User: An aspartate in a loop of my target, a bacterial cytoplasmic protein, meets three consecutive residues of a nanobody.

The target sequence is: MEQTTNKYGNQYLELAHKASSSHKTEILTTDLCGCFYCEQTFLPSEIEEWIEEKIGETAICPKCGIDSVLSSKFPITDKLFLDKMNKYWF

The starting nanobody is: QVQLQESGGGLVQAGGSLRLSCTTSGFTRIGYVISWFRQAPGEEREFVGAIASVRGKTDYADSVKGRFTISRDNAKNTFYLQMNSLKTEDTAVYYCAKADPGGIRYDEDDYDYWGQGTQVTVSS

Predicted starting complex, target first:
Amino acid sequence: MEQTTNKYGNQYLELAHKASSSHKTEILTTDLCGCFYCEQTFLPSEIEEWIEEKIGETAICPKCGIDSVLSSKFPITDKLFLDKMNKYWF
Amino acid sequence: QVQLQESGGGLVQAGGSLRLSCTTSGFTRIGYVISWFRQAPGEEREFVGAIASVRGKTDYADSVKGRFTISRDNAKNTFYLQMNSLKTEDTAVYYCAKADPGGIRYDEDDYDYWGQGTQVTVSS
Repeated sequence: MEQTTNKYGNQYLELAHKASSSHKTEILTTDLCGCFYCEQTFLPSEIEEWIEEKIGETAICPKCGIDSVLSSKFPITDKLFLDKMNKYWF
Repeated sequence: QVQLQESGGGLVQAGGSLRLSCTTSGFTRIGYVISWFRQAPGEEREFVGAIASVRGKTDYADSVKGRFTISRDNAKNTFYLQMNSLKTEDTAVYYCAKADPGGIRYDEDDYDYWGQGTQVTVSS
């Protein structure tokens, strides 16, 4: 378990967070999404609500209602990644 | 446009209480952090406490823990800093600030939006 605590450093967690907003095109073209608040995955087609930003739109998680959605560009199926994102941001 | 406005400052005797308000507008994000900072004359701005929008997690500077409490009223788009058992060293201008989703941050440079401040003066 010691090696798992060193994977995904703070800079990567911050990079991922920046990619969790104003990302509608990325989300609609990915095969899977993940939420780093509730740590569940879901299809892009399950997303029902979007936040309108100055530039682009930000997905709202259909499972928990939080604006913390990432595309499969990030390792959203790796529980360690979602756990670290959750602990770092929430 | 994100805006924050502090109010409720004033003169209070040591041992007394005061409640500050931070009225907000223009928020589009669900996850964010609201923090209170304070600055005494000739000193750097220092962290007082913070509340995360999701689940309401809070943290406080050791110097105010147990005496100050942050809360929110969503109907009024307002965050509060309840200050009890005030001491003369609590005298400062108090600011509210906002950061987009993140764990509670203690460095003022991590906050993107600031109010103009409200003066709190605690007399002995």

How do they fit together?

Expert: Numbering sequentially along each chain, that aspartate is target D67, which meets binder R29, I30 and G31 in CDR1. In CDR2, V54 rests against target Y37, I66 and F90, while CDR3 reaches target H17 and W89. All structures and binding effects here come from computation, not experiment. Each variant is compared with the template, meaning the best design so far.

User: What does G103->R do in the binder's CDR3?

Expert: G103 makes a backbone-to-backbone hydrogen bond with target W89. Predicted affinity rises sharply, and this variant becomes the template. The arginine lies against target Y88 and W89 and hydrogen bonds to the Y88 backbone, so its long side chain probably uses aromatic surface that glycine leaves uncovered.

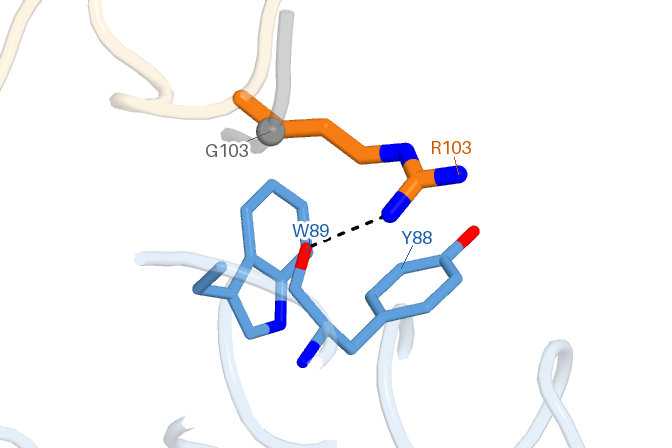
G103->R is shown with the old residue in gray, the new one in orange, and target Y88 and W89 in blue. Here and below, any dashes link polar atoms that lie close in one sampled model; the text counts only contacts that most of the models share.

User: And the same substitution next door, G102->R?

Expert: G102 only grazes target W89. The substitution is predicted to be strongly deleterious, so the template stays. No reliable pose emerges; perhaps arginine's length or charge is hard to accommodate here.

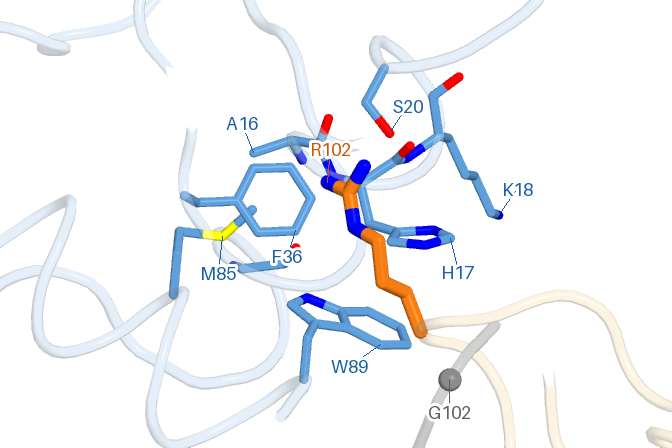
G102->R is laid onto the template's pose, near target H17, F36 and W89.

User: What about R105->G?

Expert: In the template, R105 forms a salt bridge with target E14 and leans on W89. Predicted affinity is lower, so arginine stays. Glycine makes no lasting target contact, and the cost could reflect either the missing contacts or a more flexible CDR3.

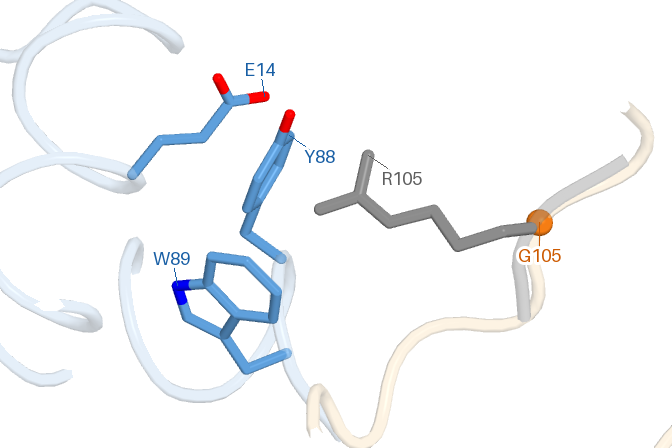
R105->G is shown with target E14, Y88 and W89.

User: In CDR1, how does I30->Y fare?

Expert: I30 nestles against target I51, I60, I66 and D67, and its backbone hydrogen bonds to D67. Predicted affinity falls steeply, and the variant is dropped. It cannot be placed with confidence, possibly because a large ring fits this isoleucine cluster poorly.

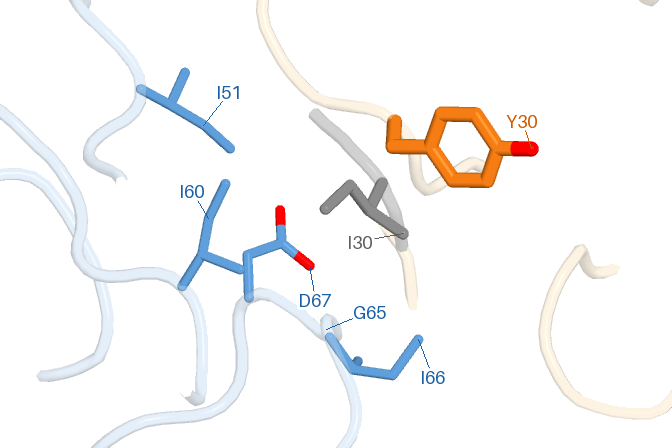
I30->Y is overlaid on the template's pose beside target I51, I60, I66 and D67.

User: And T28->M?

Expert: In the template, T28 just brushes target I51 and E52. The modelled interface deteriorates greatly, so threonine is kept. Methionine hardly reaches I51, and the salt bridge from binder R105 to target E14 disappears. These changes do not clearly explain so large an effect.

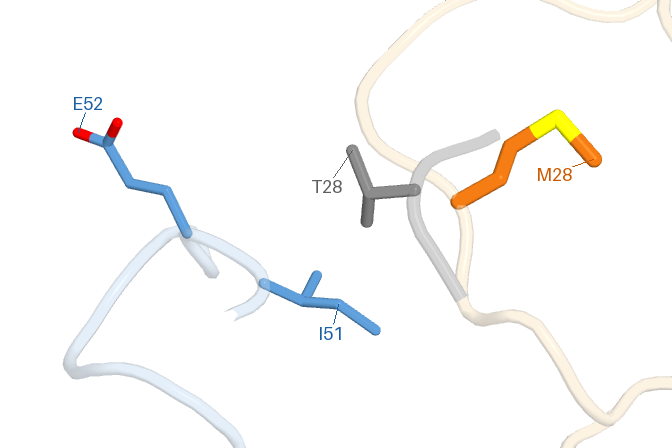
T28->M appears beside target I51 and E52.

User: What happens with I30->S?

Expert: This replaces the side chain lying on the target's three isoleucines and D67. Predicted affinity is far lower, and the template is unchanged. There is no dependable pose, but serine is presumably too small and polar to cover that hydrophobic patch.

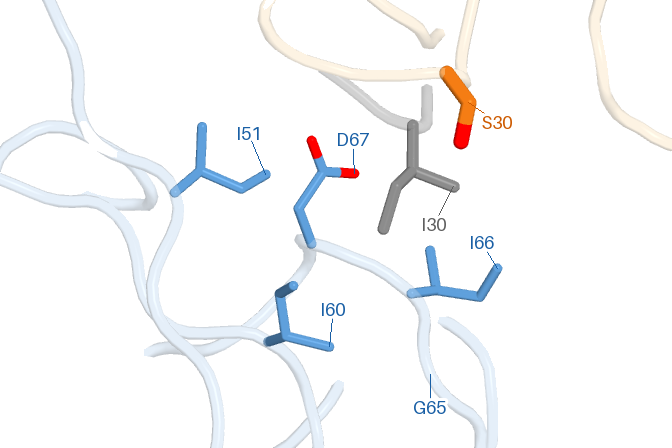
I30->S is laid onto the template's pose with target I51, I60, I66 and D67.

User: Back in CDR3, what does P101->N do?

Expert: P101 rests on target H17 and W89. The substitution is predicted to be beneficial and joins R103 in the template. Asparagine keeps the W89 contact and loses H17, so the contacts do not explain the gain. Releasing proline's backbone constraint may let the loop settle better.

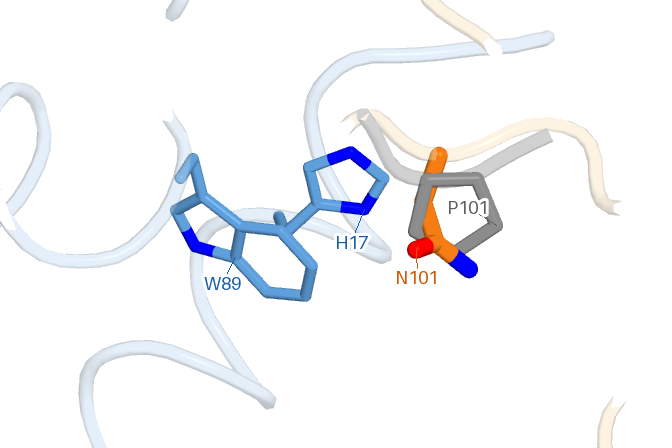
P101->N is shown with target H17 and W89.

User: How does I30->D fare on this template?

Expert: I30 still touches target I51, I60, I66 and D67. Predicted affinity falls a long way, so isoleucine stays. No trustworthy pose results. A carboxylate would probably be costly to bury among isoleucines, and D67 could repel it.

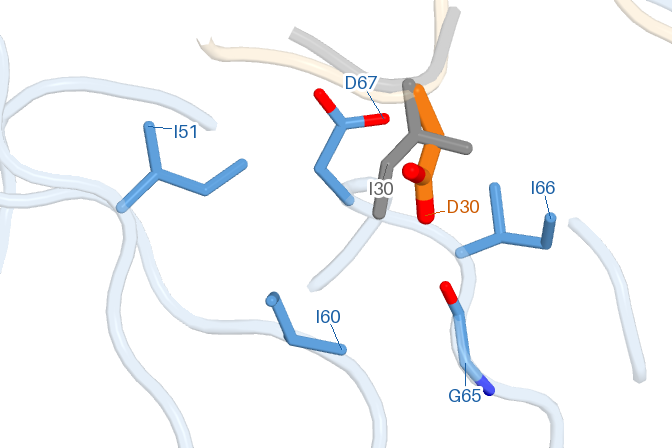
I30->D is superimposed on the template's pose near target I51, I60, I66 and D67.

User: And I30->S, now with N101 present?

Expert: The isoleucine has the same contacts as before, including its backbone bond to target D67. Serine is again predicted to be strongly deleterious and is not kept. The pose is again uncertain, suggesting that binder N101 cannot make up for the missing hydrophobic side chain.

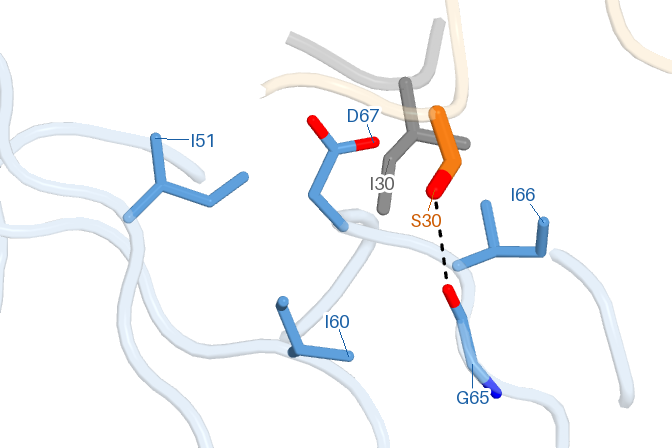
I30->S appears with target I51, I60, I66 and D67.

User: What about its neighbour, R29->N?

Expert: R29 lies along target I51 and forms salt bridges with E53 and D67. Predicted affinity is much lower, leaving the template as it is. The variant has no reliable pose. Being short and neutral, asparagine probably cannot span the two acids or offset their charge.

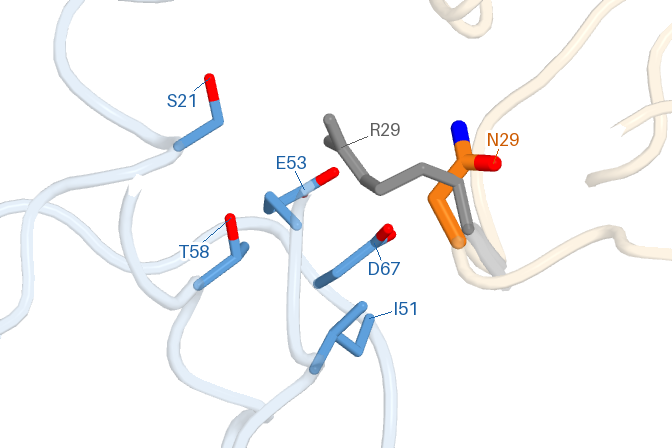
R29->N is laid onto the template's pose near target I51, E53 and D67.

User: What does I30->H do?

Expert: I30 sits on the target patch formed by I51, I60 and I66, next to D67. Predicted affinity falls heavily, and the variant is set aside. No convincing pose emerges here either. Taken with tyrosine, serine and aspartate, this suggests that the patch prefers a branched, nonpolar side chain.

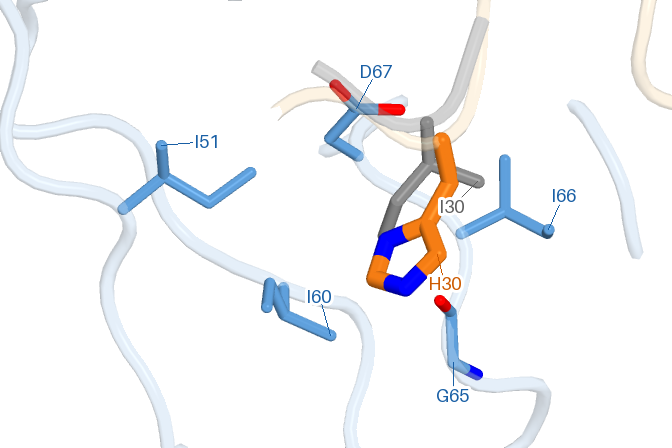
I30->H is shown beside target I51, I60, I66 and D67.

User: And G102->H in CDR3?

Expert: G102 has only its glancing contact with target W89. The modelled interface improves greatly, and H102 enters the template alongside N101 and R103.

Histidine hydrogen bonds to target H17 and to both the side chain and backbone of D67, while lying against D67, W89 and F90. Elsewhere, binder R105 picks up contact with W89 as N101 loses it, and binder I30 no longer rests on target I51. A compact ring that can both donate and accept hydrogen bonds seems to suit this partly polar, partly aromatic spot in a way that the longer arginine does not.

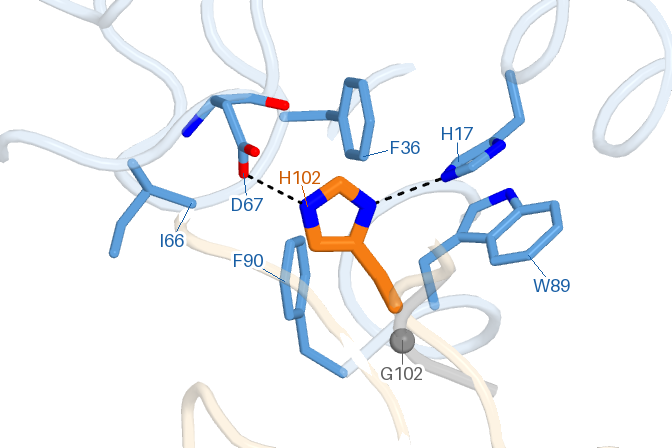
G102->H is shown among target H17, D67, W89 and F90.

User: What follows from R103->Y?

Expert: R103 covers target Y88 and W89 and hydrogen bonds to the Y88 backbone. Predicted affinity is far lower with tyrosine, so arginine remains. The ring keeps only the W89 contact. Since glycine also leaves Y88 unengaged, reaching that residue is probably much of arginine's value.

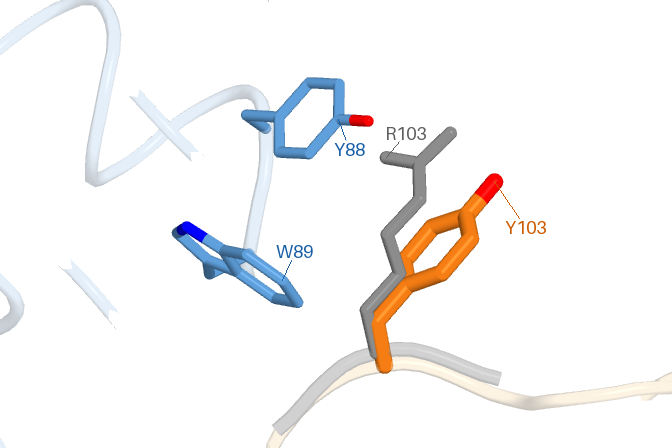
R103->Y appears with target Y88 and W89.

User: In CDR2, how does R55->G fare?

Expert: R55 leans on target Y37. This substitution is predicted to be highly deleterious and is not carried forward. The nanobody adopts a different pose, with glycine merely skimming target F90. Arginine's contact with Y37 may help orient the binder, though glycine could also loosen the loop.

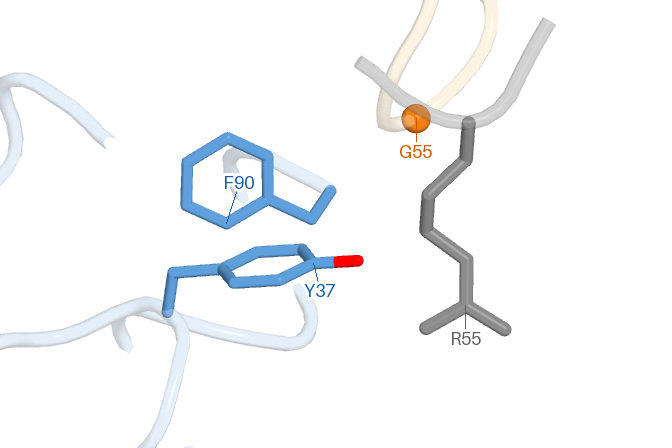
R55->G is shown with target Y37 and F90.

User: What about R105->A?

Expert: R105 pairs with target E14 and rests on W89. The substitution is predicted to be about neutral, and the template keeps arginine. Alanine makes no persistent target contact, so those interactions look dispensable here. Glycine's earlier penalty may therefore come from backbone flexibility, although that template also lacks N101 and H102.

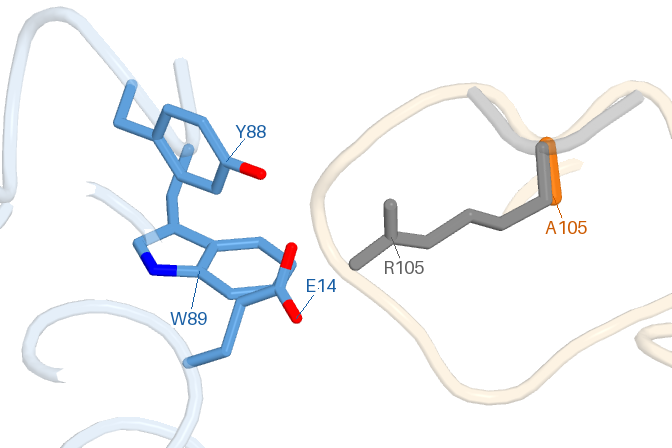
R105->A appears beside target E14, Y88 and W89.

User: And G31->T in CDR1?

Expert: G31 hydrogen bonds through its backbone to target D67. The modelled interface deteriorates severely, so glycine stays. Threonine keeps that bond, adds another to D67 and presses against target D67 and F90, but binder H102 loses its packing on D67 and its bond to that side chain. The two binder residues appear to compete for the same space, so added contacts need not bring a net gain.

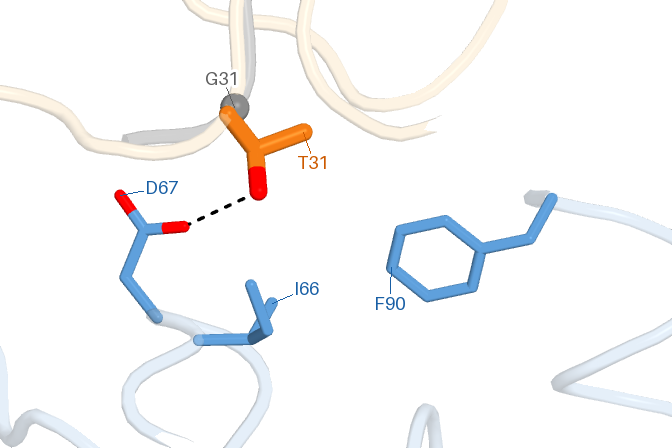
G31->T is shown with target I66, D67 and F90.

User: Which design comes out best overall?

Expert: The variant carrying P101->N + G102->H + R103 in place of G103 does. Its predicted affinity is far higher than the starting nanobody's, and its interface is modelled with confidence.

Its sequence is: QVQLQESGGGLVQAGGSLRLSCTTSGFTRIGYVISWFRQAPGEEREFVGAIASVRGKTDYADSVKGRFTISRDNAKNTFYLQMNSLKTEDTAVYYCAKADNHRIRYDEDDYDYWGQGTQVTVSS

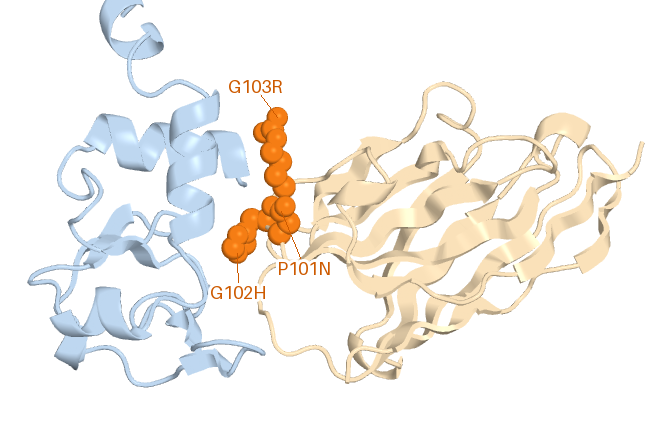
The whole final complex is shown with the target in pale blue, the binder in pale orange and the side chains that differ from the start as orange spheres.

User: So what does this target want from a binder?

Expert: The predictions favor surrounding target D67 from two loops. In CDR1, that means a long, positive side chain at 29 to bridge target E53 and D67, a branched hydrophobic one at 30 against target I66, and glycine at 31 to offer its backbone while leaving room. In CDR3, they favor histidine at 102, linking target H17 and D67 beside W89 and F90, and arginine at 103 across target Y88 and W89. Asparagine is preferred to proline at 101, while 105 tolerates alanine. In CDR2, V54 and R55 cover target Y37, though no variant tests the valine.

The predictions argue against polar or aromatic replacements for binder I30, asparagine at 29, methionine at 28, arginine at 102, tyrosine at 103, and glycine at 55 or 105. They also disfavor a side chain like threonine at 31, which gains contacts at the expense of H102.